# Fitting an antibody to acyl carrier protein

Bacterial acyl carrier protein poses a mixed chemical problem. At this site, acidic side chains and exposed backbone lie beside hydrophobic residues, so a binder must cover nonpolar surface while compensating the polar groups it takes away from water. Every structure and binding outcome here is computed rather than measured.

Target: MADKLTRDTLKAHLFEVFQKHAQGKVTVTESSHITGDLGVDSLAVMEIVAELEDRYDMSFPDEELPKIRTVGDVIATLAKRLEADGRLA

Starting antibody Fv: VH: EVQLQQSGVELVRAGSSVKMSCKASGYTYTSYRMNWVKQRPGQGLEWIGYNLVGADYTTYNEKFKGKTTLTVDKSSNTAYMQLRSLTSEDSAVYFCARPDSEFLIPNLLYWGQGTTLTVSS VL: DIQMTQIPSSLSASLGDRVSISCRASQDIYKAVNWYQQKPDGTIKLLIYFAKYLQSGVPSRFSGSGSGTDYSLTISNLEQEDIATYFCQQTLSTPFTFGGGTKLEIK

Folding the sequences together gives this model.
Amino acid sequence: MADKLTRDTLKAHLFEVFQKHAQGKVTVTESSHITGDLGVDSLAVMEIVAELEDRYDMSFPDEELPKIRTVGDVIATLAKRLEADGRLA
Amino acid sequence: EVQLQQSGVELVRAGSSVKMSCKASGYTYTSYRMNWVKQRPGQGLEWIGYNLVGADYTTYNEKFKGKTTLTVDKSSNTAYMQLRSLTSEDSAVYFCARPDSEFLIPNLLYWGQGTTLTVSS
Amino acid sequence: DIQMTQIPSSLSASLGDRVSISCRASQDIYKAVNWYQQKPDGTIKLLIYFAKYLQSGVPSRFSGSGSGTDYSLTISNLEQEDIATYFCQQTLSTPFTFGGGTKLEIK
Repeated sequence: MADKLTRDTLKAHLFEVFQKHAQGKVTVTESSHITGDLGVDSLAVMEIVAELEDRYDMSFPDEELPKIRTVGDVIATLAKRLEADGRLA
Repeated sequence: EVQLQQSGVELVRAGSSVKMSCKASGYTYTSYRMNWVKQRPGQGLEWIGYNLVGADYTTYNEKFKGKTTLTVDKSSNTAYMQLRSLTSEDSAVYFCARPDSEFLIPNLLYWGQGTTLTVSS
Repeated sequence: DIQMTQIPSSLSASLGDRVSISCRASQDIYKAVNWYQQKPDGTIKLLIYFAKYLQSGVPSRFSGSGSGTDYSLTISNLEQEDIATYFCQQTLSTPFTFGGGTKLEIK
């Protein structure tokens, strides 16, 4: 039970990841639009998704990726997948 | 409703500069990138660049970096494109365009009507 | 820069025909391709995004397909209003390059 995952730990990690990729002087929030607020391009999004899939040992379904708009959407999708696997506290 | 209203026809001399505008309405201006696209007569489309409006950041196609300056005025919801050292190759219709959304893969859903620039010698 | 090679450059077809326009990218673009229609009056309209998704309000006779480097736009049951120039665009990475365009005429 040493590495308990919570929505807050996912949020902290995702904020760090997206802040690293953000263009200009912006502070990442859950409501930040990944493209329109942060300027993250599609290639960077693919890299982020791959990093998350490796880190959390999961996969984002292809049909869900086009529906993601905000940082909060990524957190929610990840949390939903981990909860379904019994891995979220 | 989303609208992009561009400034009117420009007739200018070679060697001079011009600044055209794109006034946005019907949405949260700072939440979307504003793109610019060039179309020479009878020719295809060239992507010039965008402003990341909320972050005060601009990305250019390398081809246009020395030619164009893209700016925004958040208080009037207006994007500007300035073209410098004009030549006949700058004669074109210039469009502003905004993506549909916050989709991870961007598109250009909303287009201004275009500003026609004619550069005379 | 990612090059987008669009063929044909022009196309003449009859009403009711099924036509296809192809775009080839100089590298894998992971379906990051959009298709636009430019009417003779110069107005530009998004038809297809992410290779295959039909934009709201676009007739279902338009469809997109492809993967990797090869993508296509298909128009089934061609209508008079489809007279236009069509462009593909990749948006995987900047510069967001367009194909050279396909001018469609109805004979």

Antibody residues are marked HC (heavy chain) or LC (light chain), and unmarked residues are the target's. Numbering is sequential along each chain.

At the start, HC Leu104 in CDR-H3 nestles among Ile34, Val45, Leu65 and Ile68. LC Leu92 covers Ser42, Leu43 and Met46, while HC Leu52 lies against Gly36 and Gly39. This design is the first lead.

## 1. HC Leu52Val

The HC Leu52Val variant's predicted affinity for the target decreases. Leucine reaches Gly36 and Gly39, whereas the variant cannot be placed reliably. Valine may be too short to meet glycines, which offer only backbone.

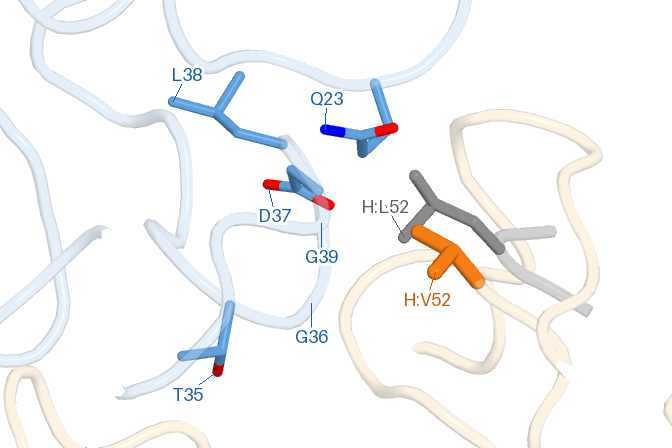
HC Leu52Val near Gly36 and Gly39, with the old side chain gray, the new one orange and target residues blue. These views use one predicted model apiece and draw its polar contacts as dashes; only those that persist from model to model count as bonds in the text.

## 2. HC Ser31Pro, HC Ser101Thr, LC Leu92Phe

This variant, set against the current lead, is predicted to be a much weaker binder. Both serines are peripheral, but LC Leu92 supplies packing and a backbone hydrogen bond to Leu43. Without a dependable model of the new complex, the cause stays open.

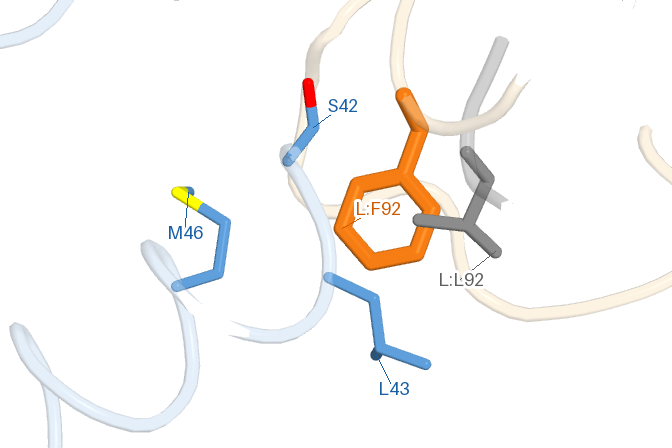
LC Leu92Phe beside Ser42, Leu43 and Met46.

## 3. HC Ile105Leu, LC Tyr53Ile

Were the binder to take on these edits, the expected result would be essentially unchanged binding. Glancing contacts become closer ones, HC Leu105 with Ser42 and Met46 and LC Ile53 with Pro66, and LC Lys31 pairs with Asp62. Packing lost elsewhere, at His33 and Ser42, may offset these gains.

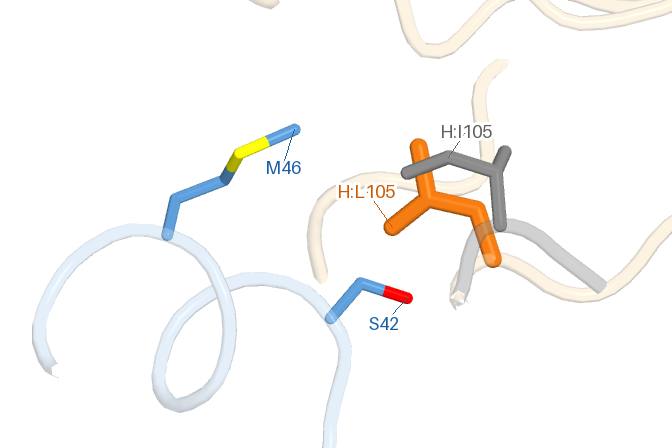
HC Ile105Leu beside Ser42 and Met46.

## 4. HC Ser101Thr

Against the current lead, the HC Ser101Thr variant roughly ties on predicted affinity. Threonine, larger by a methyl group, rests against Arg69, which serine only grazes. This edit alone therefore does not account for variant 2.

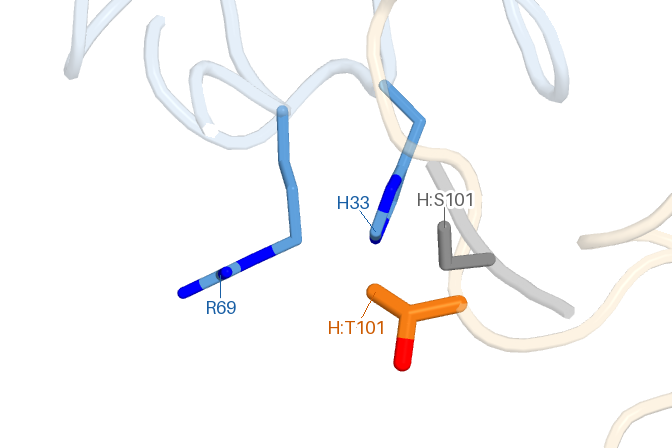
HC Ser101Thr near His33 and Arg69.

## 5. HC Ser31Gly, HC Gly54Ser, LC Leu92Asp

This variant's computed affinity falls sharply, and its position on the target is uncertain. Aspartate would put a charge where leucine meets the nonpolar Leu43 and Met46. That is a plausible cost, although both glycine edits could also alter loop shape.

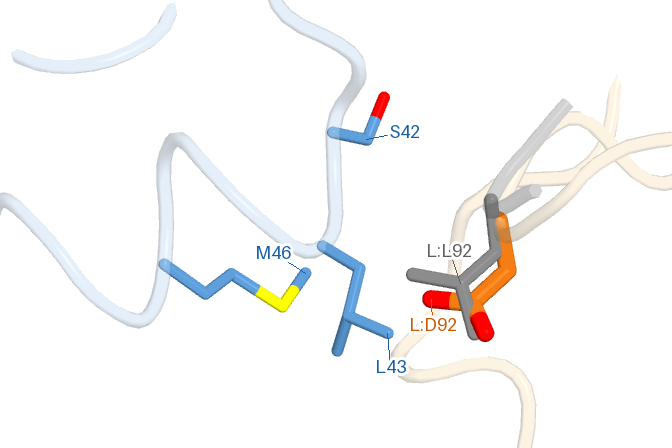
LC Leu92Asp, overlaid on the earlier pose, near Ser42, Leu43 and Met46.

## 6. HC Glu102Arg, HC Leu104Phe, LC Ser93Gln

Set against the current lead, this variant is modelled as a weaker binder, with no trustworthy placement. Phenylalanine may crowd the hollow that HC Leu104 fills, and the arginine replacing a glutamate near His33 may repel Arg69. Neither idea is tested alone.

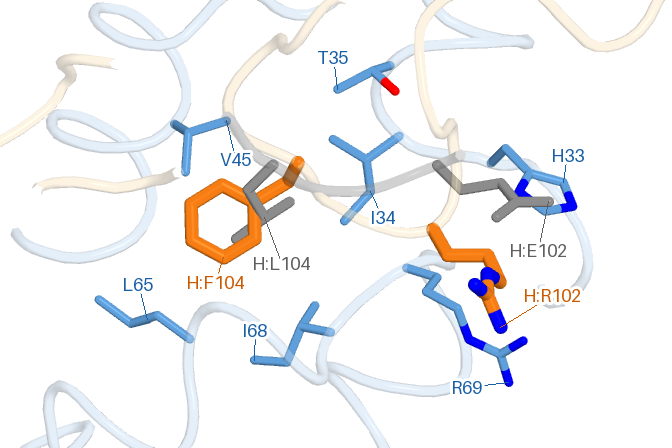
HC Leu104Phe and HC Glu102Arg with His33, Ile34, Val45, Leu65 and Arg69.

## 7. HC Arg33Leu, HC Ala55Ser, HC Ile105Thr

Were the binder to adopt these edits, the predicted result would be a large loss of binding. In the lead, HC Arg33 leans on Thr35, while the other two residues only brush the target. The new interface is too uncertain to explain the loss.

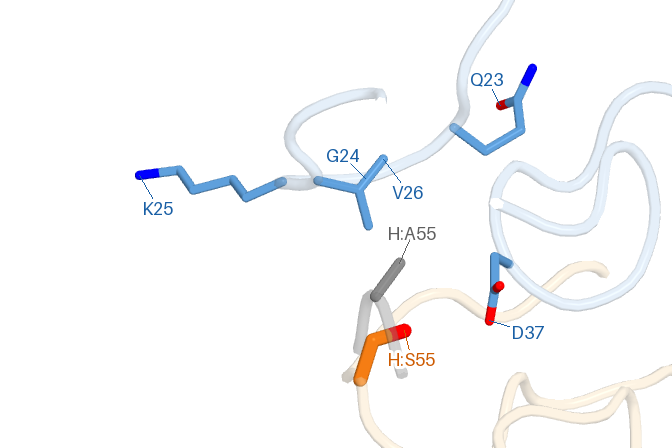
HC Ala55Ser, overlaid on the earlier pose, near Gln23, Gly24, Lys25, Val26 and Asp37.

## 8. HC Ser101Pro, HC Glu102Asp, HC Leu104Ile

Against the current lead, this variant comes out about even on computed affinity. HC Ile104 keeps leucine's hydrophobic partners but loses the backbone hydrogen bond to Ser42, and HC Asp102 forms a salt bridge with Arg69. Other packing is traded around. The hollow appears to accept either aliphatic isomer.

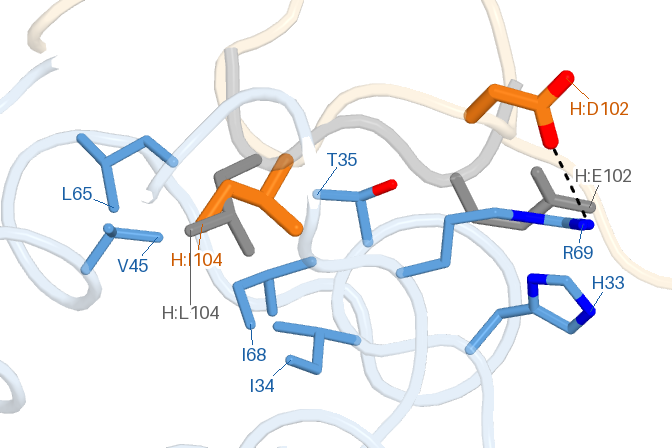
HC Leu104Ile and HC Glu102Asp with Ile34, Val45, Leu65, Ile68 and Arg69.

## 9. HC Ser31Thr, HC Leu52Arg, HC Leu104Arg

This variant's predicted affinity drops steeply, and no convincing complex emerges. Both leucines, which cover the glycines and fill the hollow, become long, charged residues. Burying arginine without a countercharge is costly, making these edits the likelier causes.

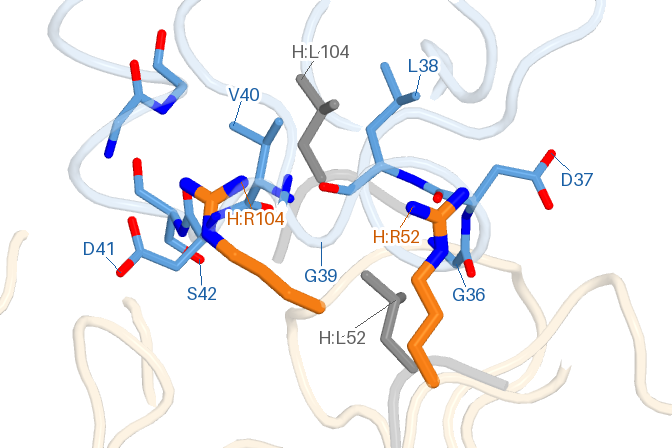
HC Leu104Arg and HC Leu52Arg, overlaid on the earlier pose, near Gly36, Gly39, Asp41 and Val45.

## 10. HC Tyr32Trp, HC Leu52Lys

Compared with the current lead, this variant is expected to be a weaker binder. Both original residues sit by Gly36, and the new contacts are unresolved. Losing HC Leu52 may matter, as in variant 1, but the bulkier tryptophan could contribute.

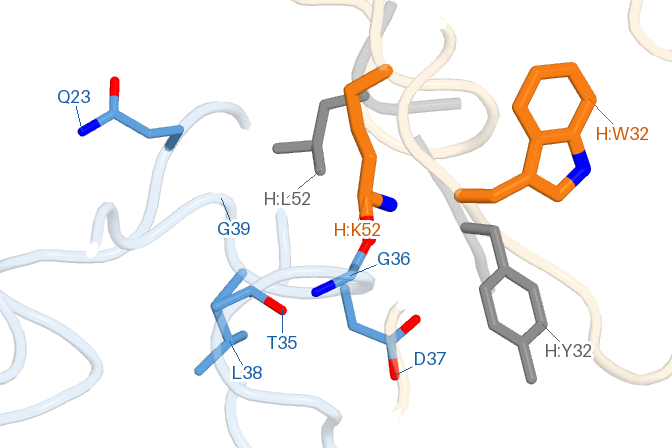
HC Leu52Lys and HC Tyr32Trp near Gln23, Gly36 and Gly39.

## 11. HC Glu102Asp

Were the binder to take on HC Glu102Asp, predicted binding would hardly change. The shorter acid eases away from His33, while HC Ala55 gains contacts with Gly24 and Lys25. The starting design remains the current lead.

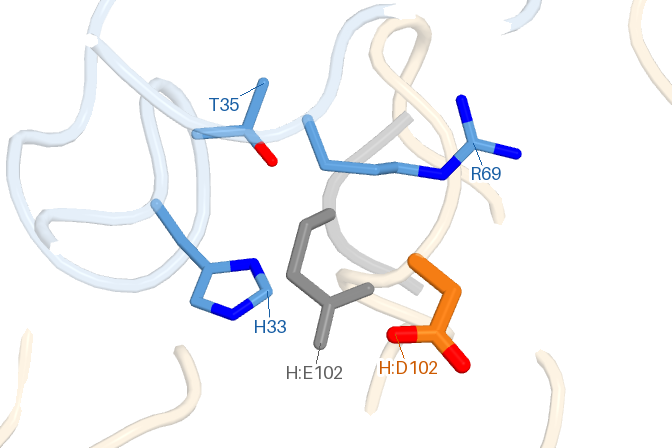
HC Glu102Asp near His33, Thr35 and Arg69.

## 12. HC Ser101Pro, HC Leu104Ile, LC Tyr53Phe

Against the current lead, this variant wins on predicted affinity, and all three edits are kept. LC Phe53 settles against Asp62 and Pro66, where tyrosine only skims Pro66. HC Ile104 fills the hollow, HC Pro101 makes no lasting contact, and LC Lys31 forms a salt bridge with Asp62.

Variant 8 shares both HC edits, suggesting that removing the tyrosine hydroxyl helps the ring sit closer. However, it also carries HC Glu102Asp, so the comparison is imperfect.

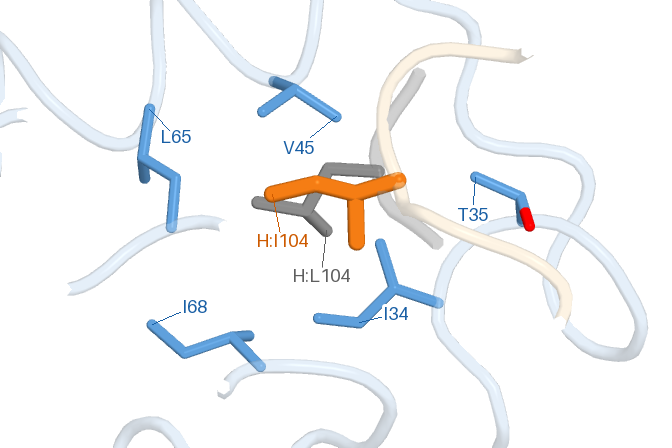
HC Leu104Ile among Ile34, Thr35, Val45, Leu65 and Ile68.

## 13. HC Pro106Leu, LC Ala32Val

This variant's modelled affinity increases, making it the current lead. The HC Leu106 backbone hydrogen-bonds to Ser42, perhaps because replacing proline frees an amide NH. LC Val32 reaches Met46, where alanine makes no steady contact. Some packing on Leu65 and Ser42 is lost, and the credit cannot be divided between the edits.

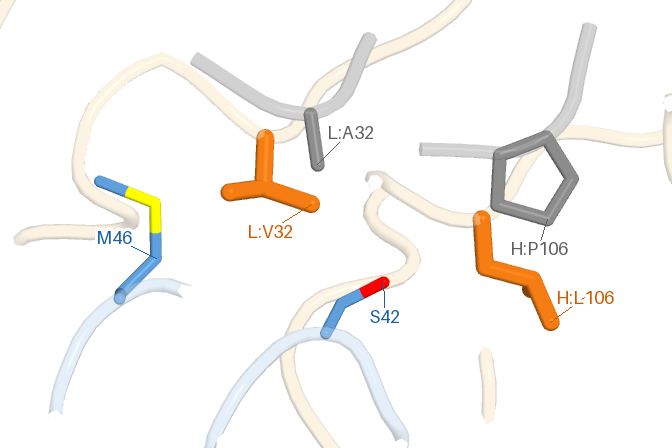
HC Pro106Leu and LC Ala32Val beside Ser42 and Met46.

## 14. HC Thr30Asn, HC Glu102Asp, HC Phe103Tyr

This variant, set against the current lead, is predicted to be a roughly equivalent binder and is not kept. HC Asp102 trades the lead's Arg69 salt bridge for a hydrogen bond to His33. HC Tyr103 leaves Leu65 and Pro66 for Arg69 and Thr35, while HC Asn30 stays unengaged. The exchanges seem to cancel.

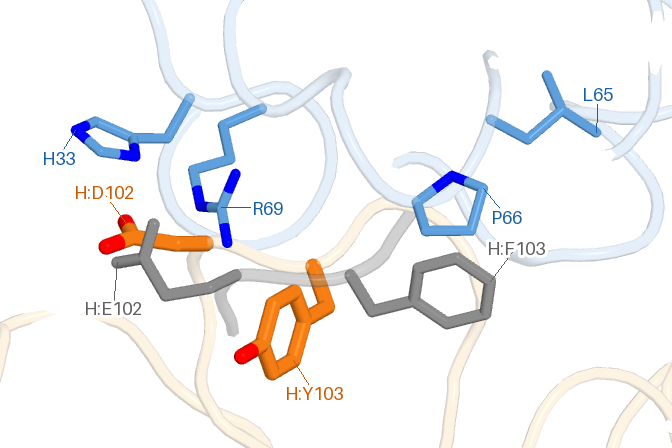
HC Phe103Tyr and HC Glu102Asp with His33, Leu65, Pro66 and Arg69.

## 15. HC Leu106Gln, LC Phe53Arg

Were the binder to adopt this pair, the computed result would be a loss of binding. Glutamine adds a hydrogen bond to Ser42, but arginine gives up the ring's contact with Asp62 without forming a salt bridge. LC Lys52 loses its bridges to Asp62 and Glu63, and LC Val32 leaves Met46. Placing a positive charge near acids does not guarantee pairing.

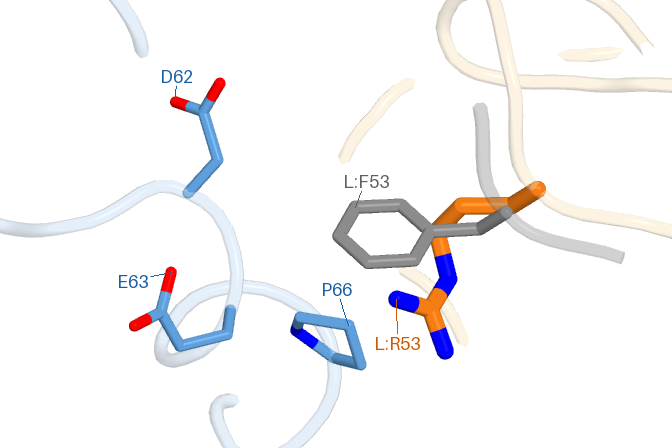
LC Phe53Arg near Asp62, Glu63 and Pro66.

## 16. HC Arg33Tyr, HC Leu106Ser, LC Leu92Phe

Against the current lead, this variant loses heavily on predicted affinity. HC Tyr33 keeps the hydrogen bond to Gly39 but drops arginine's contact with Asp41, possibly sacrificing charge attraction. Serine adds a bond to Ser42 and phenylalanine reaches Met46, yet HC Phe103, LC Val32 and LC Lys52 release Leu65, Met46 and Asp62, respectively. No single edit can be blamed.

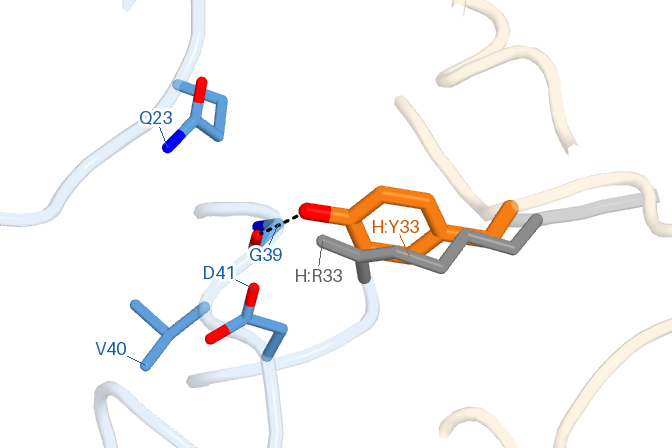
HC Arg33Tyr near Gln23, Gly39, Val40 and Asp41.

## 17. HC Ser31His

The HC Ser31His variant's predicted affinity increases greatly, and the edit is kept. Serine only grazes Gly36 and Asp37. Histidine hydrogen-bonds to the backbones of Gln23 and Asp37 and lies along Asp37, Leu38 and Gly39, while its own backbone bonds to Gly36. Neighbouring HC Thr30 also gains a bond to Gly36.

Here the gain belongs to one edit. The imidazole ring probably suits exposed backbone because it combines reach, a flat face and hydrogen-bonding nitrogens.

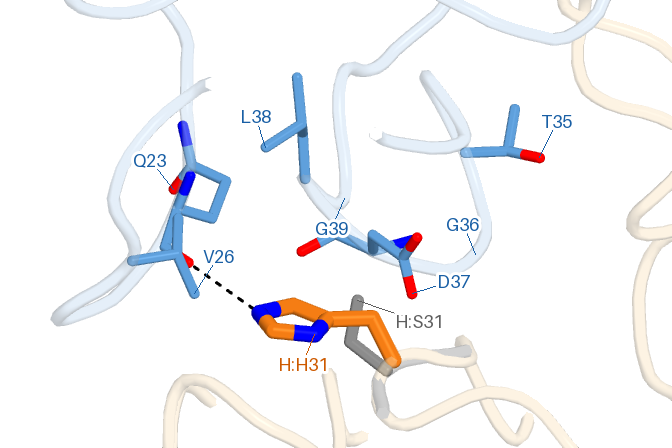
HC Ser31His with Gln23, Gly36, Asp37, Leu38 and Gly39.

## What this target wants

Variant 17 is the best overall and is predicted to bind far more strongly than the start. It carries HC Ser31His, HC Ser101Pro, HC Leu104Ile, HC Pro106Leu, LC Ala32Val and LC Tyr53Phe.

Final design: VH: EVQLQQSGVELVRAGSSVKMSCKASGYTYTHYRMNWVKQRPGQGLEWIGYNLVGADYTTYNEKFKGKTTLTVDKSSNTAYMQLRSLTSEDSAVYFCARPDPEFIILNLLYWGQGTTLTVSS VL: DIQMTQIPSSLSASLGDRVSISCRASQDIYKVVNWYQQKPDGTIKLLIYFAKFLQSGVPSRFSGSGSGTDYSLTISNLEQEDIATYFCQQTLSTPFTFGGGTKLEIK

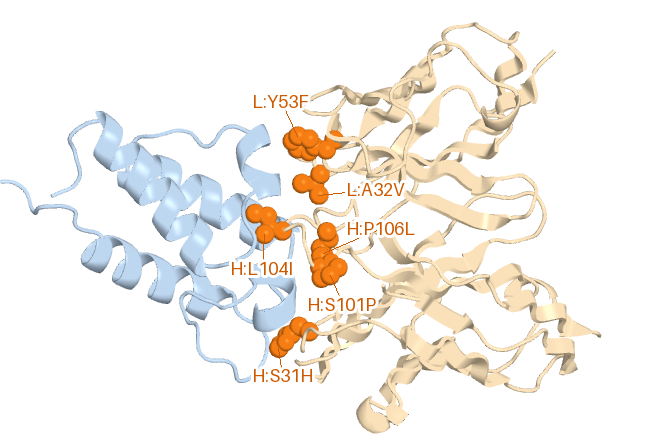
The final complex, with the target pale blue, the binder pale orange and side chains changed from the start as orange spheres.

Along the target's backbone from Gly36 to Gly39, the predictions favor hydrogen-bonding side chains with reach, above all HC His31, accompanied by HC Arg33. For the hydrophobic hollow they favor leucine or isoleucine at HC 104. Around it, they favor nonpolar cover from LC Leu92 on Leu43, LC Val32 on Met46 and LC Phe53 on Pro66, plus a backbone bond from HC 106 to Ser42, though these preferences come from combined edits. Salt bridges complete the interface, joining LC Lys31 and LC Lys52 to Asp62, and HC Glu102 to Arg69.

The predictions argue against shortening HC Leu52. Less certainly, they disfavor replacing HC Arg33 or LC Leu92, putting an aromatic ring at HC 104, and introducing charge at HC 52, HC 104, LC 53 or LC 92.